Substitutions in a minibinder against a bacterial CoA-binding domain-containing protein

The target is a bacterial CoA-binding domain-containing protein, modeled with this sequence: MDDNNQPTVAVIGASDDPEKFSNKSQRAHAAIGYEVYPVNPKGGEIEGRTVYKSIDEVPVGPLDRVTMYVRPEVGVTLLEAIAKKGCGELWLNPGTDSPELIAKAQELGLVPVVACSLVDCRKRGA

The starting binder is: GLEFTEKELKRLMEAYYKANGLYDPKFMKFYTAKRMSRFVKQADTLEDLFIIFDEMESIWKENYLQ

This is the structural model for those sequences.
Amino acid sequence: MDDNNQPTVAVIGASDDPEKFSNKSQRAHAAIGYEVYPVNPKGGEIEGRTVYKSIDEVPVGPLDRVTMYVRPEVGVTLLEAIAKKGCGELWLNPGTDSPELIAKAQELGLVPVVACSLVDCRKRGA
Amino acid sequence: GLEFTEKELKRLMEAYYKANGLYDPKFMKFYTAKRMSRFVKQADTLEDLFIIFDEMESIWKENYLQ
Repeated sequence: MDDNNQPTVAVIGASDDPEKFSNKSQRAHAAIGYEVYPVNPKGGEIEGRTVYKSIDEVPVGPLDRVTMYVRPEVGVTLLEAIAKKGCGELWLNPGTDSPELIAKAQELGLVPVVACSLVDCRKRGA
Repeated sequence: GLEFTEKELKRLMEAYYKANGLYDPKFMKFYTAKRMSRFVKQADTLEDLFIIFDEMESIWKENYLQ
């Protein structure tokens, strides 16, 4: 019997630098029980997790959460792939949102959440 | 959440970012108190608020500081 009910998150703009908020977010989500899928065009490995070069390459989907750590001009170019993968929530962290990005996300049927996912994780015990 | 008027939030942002050694008029013009207020609604403590302020600054430095 499969009892794995683990929520999933893709971290767009993932980093191995502990000073960057994308890295803090990776660790915070893992701490509250998410299966974390780091995404960065550079690929590689971060803290034992495969880094996928695009959200298309993430081997699961649809995701419970996608959390954005790239500037909105980059983020807007990724929205169609994110919508194709599917996610419950699209978190637009401080500095990653824009009116254009939000409007396009809504047009594609995504659910943008303009809020800090790290603060959300910390409130949930991270 | 914490509640601030836009004027109070702007003054808080200015004081906070000056203390961090980065008070850039371009940053403050781009990330106005009105724009920040959406994220502030999430904050229940000053610690939450400062995390949000730190993250906004970090993204700015990575992407816009020339």

All structures and changes in binding described here are computed, and none has been tested by experiment.

What does Phe39Arg/Tyr64Trp do to the starting binder, the first baseline? Phe39, in helix 3, rests against target Asn93, Pro94, Asp97, Val114 and Ala115, while Tyr64, in helix 4, hydrogen-bonds to target Glu73. Computed binding goes down sharply, so the pair is dropped. Arg39 gains backbone hydrogen bonds and a salt bridge to target Asp97, but these may not repay the cost of burying a charge. Trp64 also loses the Glu73 bond.

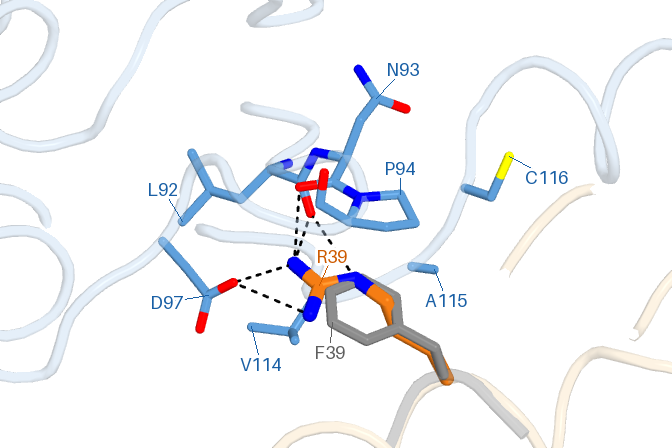
Phe39Arg, with the old side chain gray and the new one orange, beside target Leu92, Asn93, Pro94 and Asp97 in blue. Each close-up shows one of several predicted models, with close polar atoms joined by dashes; the text goes by what most predictions agree on, which may be fewer bonds.

How does Asp48Tyr/Glu55Ala fare in helix 4? Asp48 touches target Val119, and Glu55 touches target Phe21 and Pro94. Computed binding holds about level, and the baseline stays. Tyr48 adds target Lys123, while Ala55 keeps only Phe21 and binder Glu47 loses its salt bridge to target Arg122. Gains and losses may cancel.

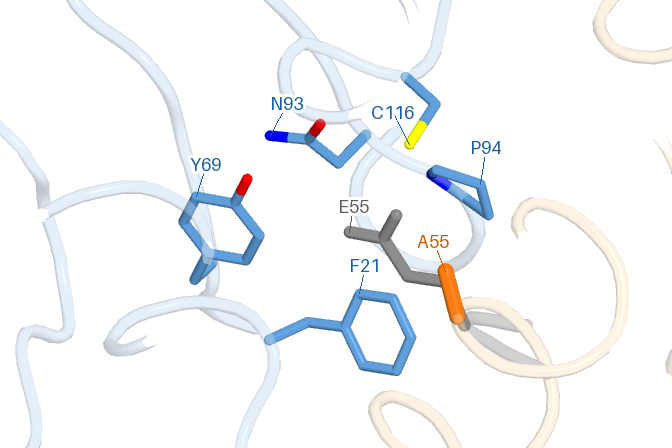
Glu55Ala, with target Phe21, Tyr69 and Pro94.

What about Gln42His in helix 3? Gln42 lies against target Cys116 and Val119 and hydrogen-bonds to the Cys116 backbone. There is little change in computed binding, so glutamine stays. His42 touches target Ala115 instead and retains a bond from its own backbone to target Lys123, suggesting that the Cys116 bond is dispensable.

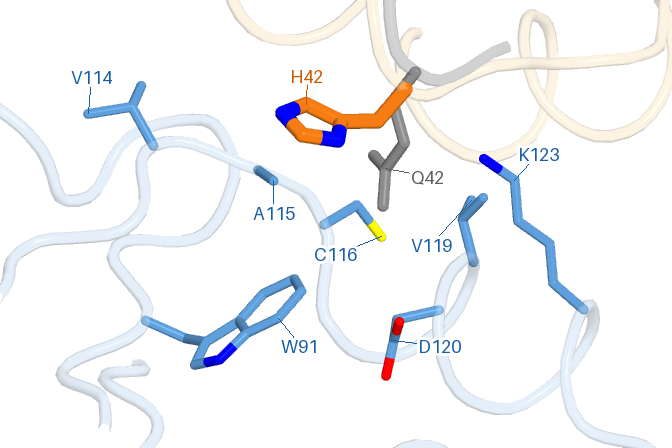
Gln42His, with target Ala115, Cys116, Val119 and Lys123.

What follows from Asn63Met, late in helix 4, where asparagine touches target Arg71? Computed binding is about the same, and the variant is set aside. Met63 reaches target Tyr69 and Val70 as well, but added contact near the binder's end apparently counts for little.

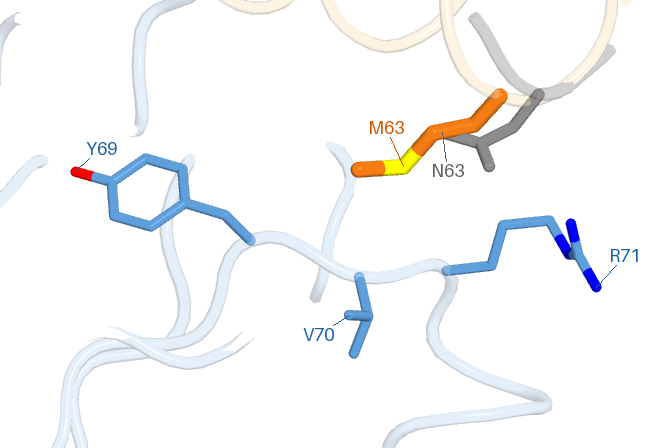
Asn63Met, with target Tyr69, Val70 and Arg71.

How does Phe39Ile/Gln42Met compare? Phe39 spans the target patch around Pro94 and Val114, and Gln42 bonds to target Cys116. Computed binding goes far down, and neither substitution is kept. Ile39 holds only Pro94, while Met42 packs nearby without the Cys116 bond. Since histidine gave up that bond at no evident cost, lost packing at position 39 is the likelier cause.

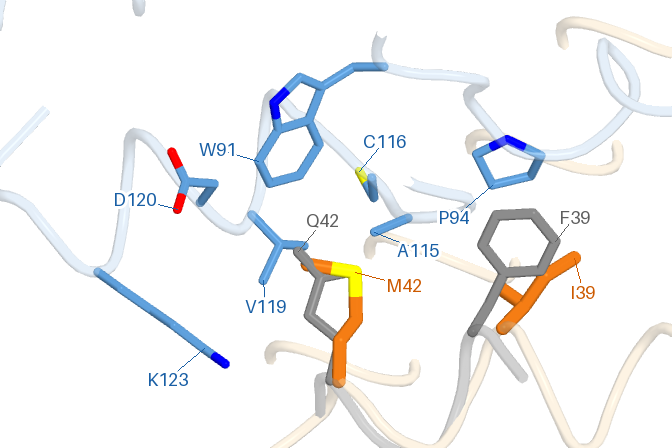
Phe39Ile/Gln42Met, with target Pro94, Ala115, Cys116 and Val119.

What happens with Phe39Thr/Asp44Ala? It replaces the same ring over target Pro94, along with a loop aspartate that forms a salt bridge to target Lys123. The baseline stands, as computed binding goes down steeply. Thr39 only grazes target Pro94 and Val114, and Ala44 scarcely reaches Lys123. Either loss could contribute.

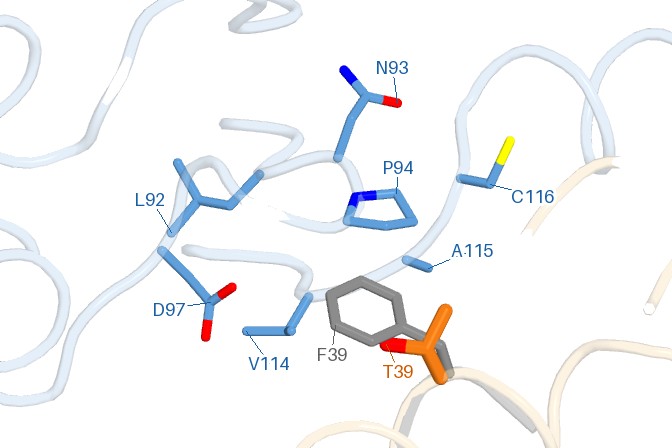
Phe39Thr, with target Pro94, Asp97 and Val114.

And Phe39Lys/Ile52Glu? Phe39 covers its broad patch, while Ile52, in helix 4, just brushes target Pro94, Cys116 and Val119. Computed binding goes down by a wide margin, and the variant is discarded. Its placement on the target is too uncertain to read contacts from. Introducing charges into largely nonpolar surroundings is a plausible cause.

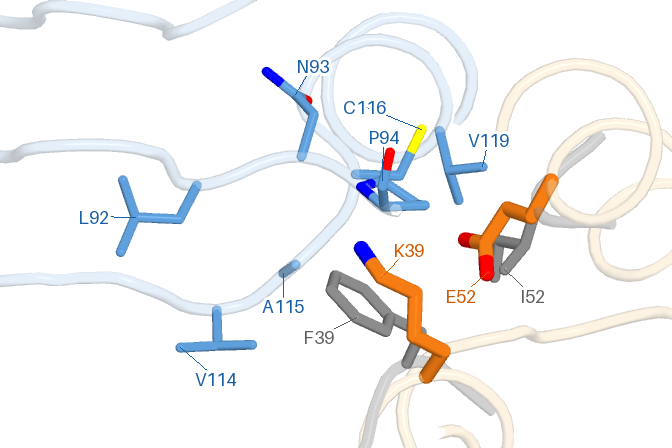
Phe39Lys/Ile52Glu laid onto the baseline's pose, with target Pro94, Val114, Cys116 and Val119.

What does Met56Tyr do in helix 4, where methionine leans on target Pro94? Computed binding hardly moves, leaving the baseline as it is. Tyr56 only skims target Pro94 and Gly95, which suggests that close packing from this position is unnecessary.

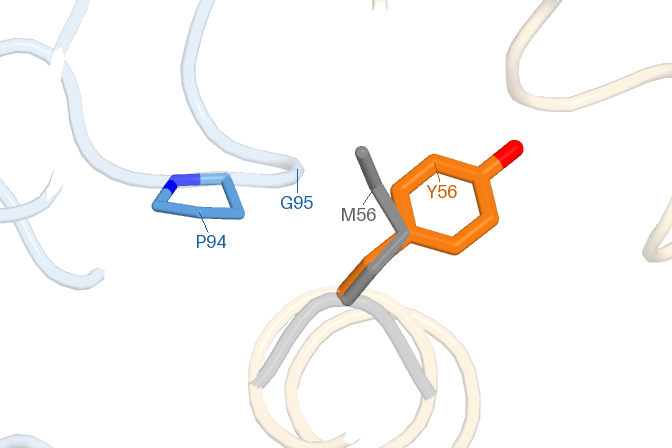
Met56Tyr, with target Pro94 and Gly95.

How does Ile51Thr/Glu62Arg fare on the same helix? Ile51 contacts target Val119 and Arg122, and Glu62 contacts target Lys20. With computed binding essentially unchanged, neither is adopted. Thr51 hydrogen-bonds to Arg122 and Arg62 to the backbone of target Tyr69, while binder Glu47 loses its salt bridge. The new bonds may do little more than replace bonds to water.

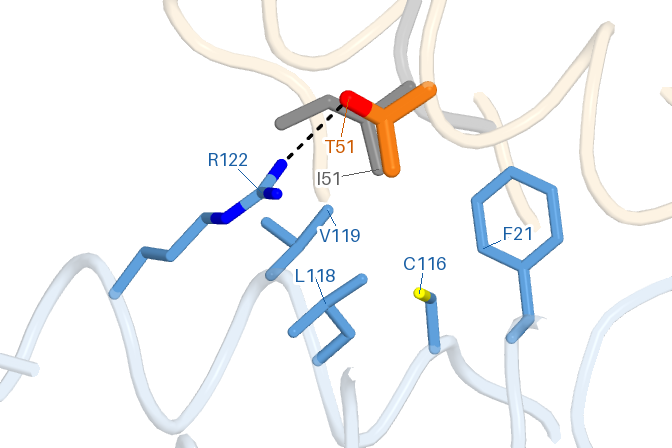
Ile51Thr, with target Leu118, Val119 and Arg122.

What about Ile59Phe, also in helix 4, where isoleucine touches target Gly95? Computed binding goes up, and this variant becomes the baseline. Phe59 lies against target Val70, Arg71, Gly95 and Thr96, so its broad ring probably fills space between two target loops. Binder Arg35 also gains a salt bridge to target Asp97, though that appeared with Gln42His and Asn63Met without evident benefit.

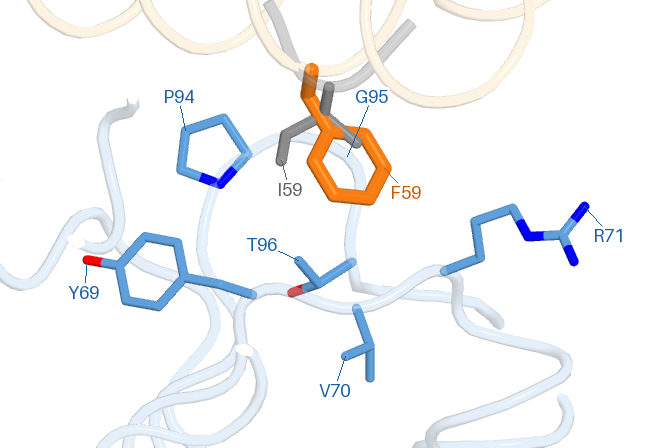
Ile59Phe, with target Val70, Arg71, Gly95 and Thr96.

What comes of Asp24Asn/Met56Ala? Asp24 sits in a loop without lasting target contact, and Met56 rests on target Pro94. Both substitutions are carried forward, because computed binding goes up. Asn24 still has no lasting contact and Ala56 hardly meets Pro94, but binder Tyr31 now packs there. The smaller residue may let its neighbors settle, or removing a charge may help; this variant cannot separate the two.

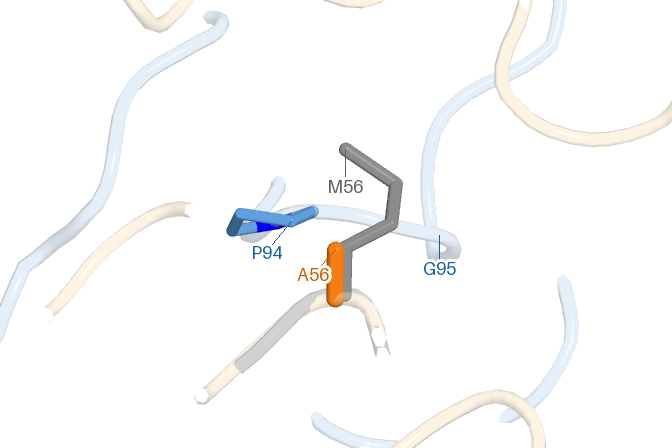
Met56Ala, with target Pro94 and Gly95.

How does Asp44Leu/Asp48Glu compare? Asp44 pairs with target Lys123, and Asp48 touches target Val119. Computed binding stays roughly where it was, as does the baseline. Leu44 nearly loses touch with Lys123, while the longer Glu48 takes over the salt bridge. The variant seems to trade one acidic partner for another.

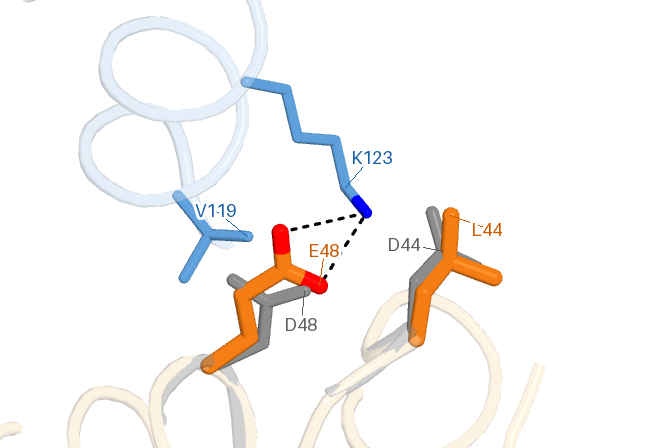
Asp44Leu/Asp48Glu, with target Val119 and Lys123.

What does Phe39Asn/Glu55Ile do? Phe39 covers the target patch around Pro94 and Val114, and Glu55 lies on target Phe21 and Pro94. Computed binding is about unchanged, and the pair is not kept. Asn39 makes only glancing contact, and binder Tyr31, Arg35 and Arg38 lose interactions, while Ile55 adds target Leu118. That nonpolar packing might compensate, as might the altered baseline, but the contacts do not really explain why losing the ring is tolerated here.

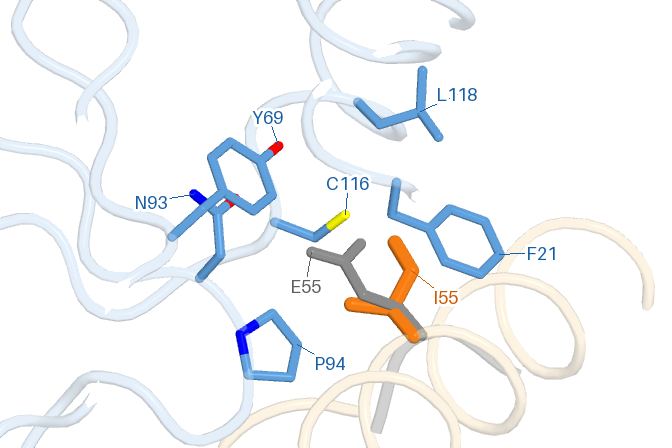
Glu55Ile, with target Phe21, Pro94 and Leu118.

What happens with Gln42Leu/Phe59Tyr? Gln42 bonds to target Cys116, and Phe59 now contacts target Tyr69, Val70, Arg71, Gly95 and Thr96. Computed binding goes down heavily, so the baseline remains. Tyr59 retains only Gly95, perhaps because its hydroxyl does not fit between the loops. Leu42 touches target Trp91, Val119 and Asp120 without the Cys116 bond, and may share the blame.

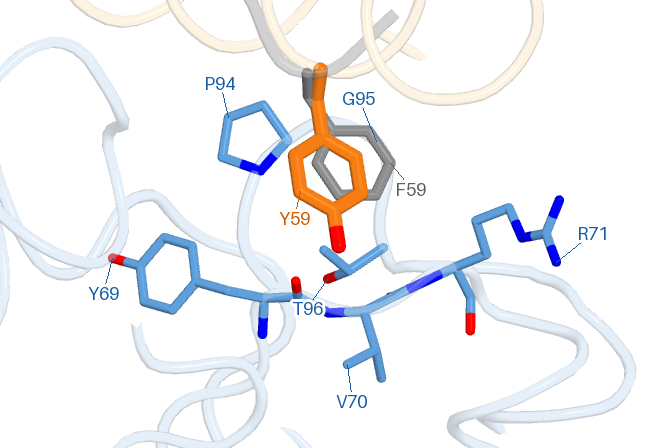
Phe59Tyr, with target Tyr69, Val70, Arg71 and Gly95.

And Ala43Ser, at a loop position with no regular target contact? It makes no real difference to computed binding, and alanine stays. Ser43 just grazes target Lys123, probably too lightly to matter.

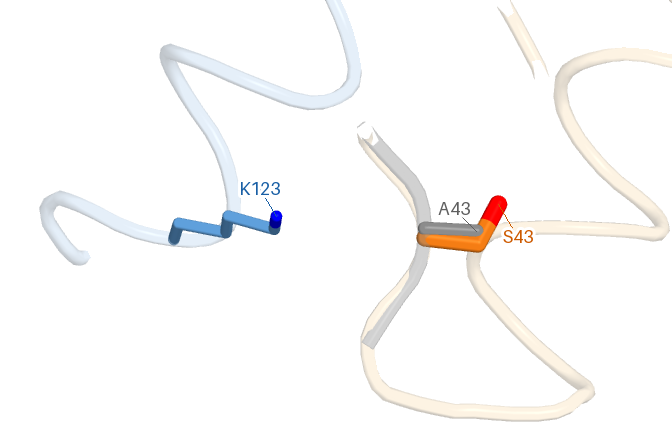
Ala43Ser, with target Lys123.

How does Phe30Leu/Asp48Glu fare? Phe30, in helix 2, brushes target Gly95, and Asp48 touches target Val119. Computed binding goes up, making this the baseline. Leu30 has no lasting contact, while Glu48 forms a salt bridge to target Lys123, this time with binder Asp44 still present. Having both acids near that lysine may outweigh lost contacts with target Arg122, although a contribution from Leu30 cannot be excluded.

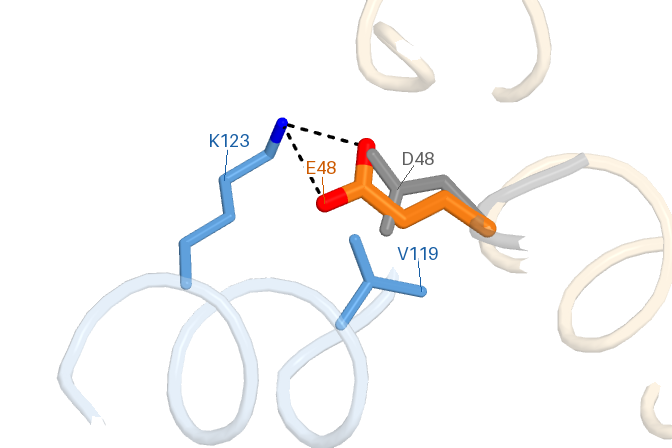
Asp48Glu, with target Val119 and Lys123.

What follows from Leu30Phe/Tyr31Met? Leu30 does not consistently meet the target, and the loop residue Tyr31 touches target Gly95. The pair is kept, as computed binding goes up. The restored Phe30 now rests on Gly95, and Met31 on target Pro94. Flexible methionine may let both side chains fit against this loop, though neither substitution is tested alone.

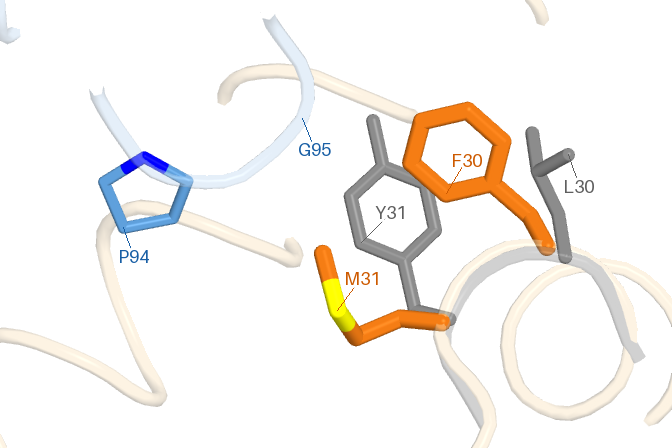
Leu30Phe/Tyr31Met, with target Pro94 and Gly95.

This last variant is the best overall, with computed binding far above the start. It carries Asp24Asn/Tyr31Met/Asp48Glu/Met56Ala/Ile59Phe, and its interface is predicted with confidence.

Its sequence is: GLEFTEKELKRLMEAYYKANGLYNPKFMKFMTAKRMSRFVKQADTLEELFIIFDEAESFWKENYLQ

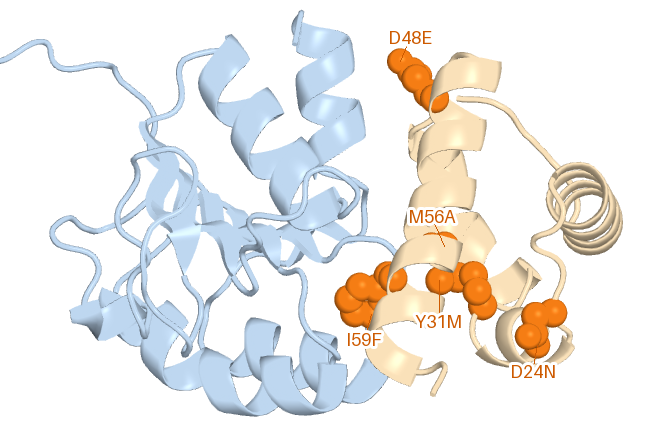
The final complex, with the target pale blue, the binder pale orange and side chains that differ from the start as orange spheres.

What does this target want from a binder? The predictions favor nonpolar coverage of the target loop around Pro94 and Gly95. The clearest case is phenylalanine at binder position 59, which bridges to the target loop carrying Val70 and Arg71. Binder Phe30 and Met31 add coverage, and a small residue suffices at 56. Phenylalanine is also the safest choice at 39, near binder Arg35, which pairs with target Asp97. Along the target helix bearing Val119 and Lys123, the favored design has acids at binder positions 44 and 48, glutamine at 42 and isoleucines at 51 and 52. Binder Asp54, Glu55 and Ser58 cover target Phe21.

The predictions disfavor variants with charged or beta-branched residues at 39, including the one with glutamate at 52, as well as tyrosine at 59 combined with leucine at 42. Each of these warnings rests on paired substitutions. Extra hydrogen bonds or peripheral contacts do not reliably make computed binding go up.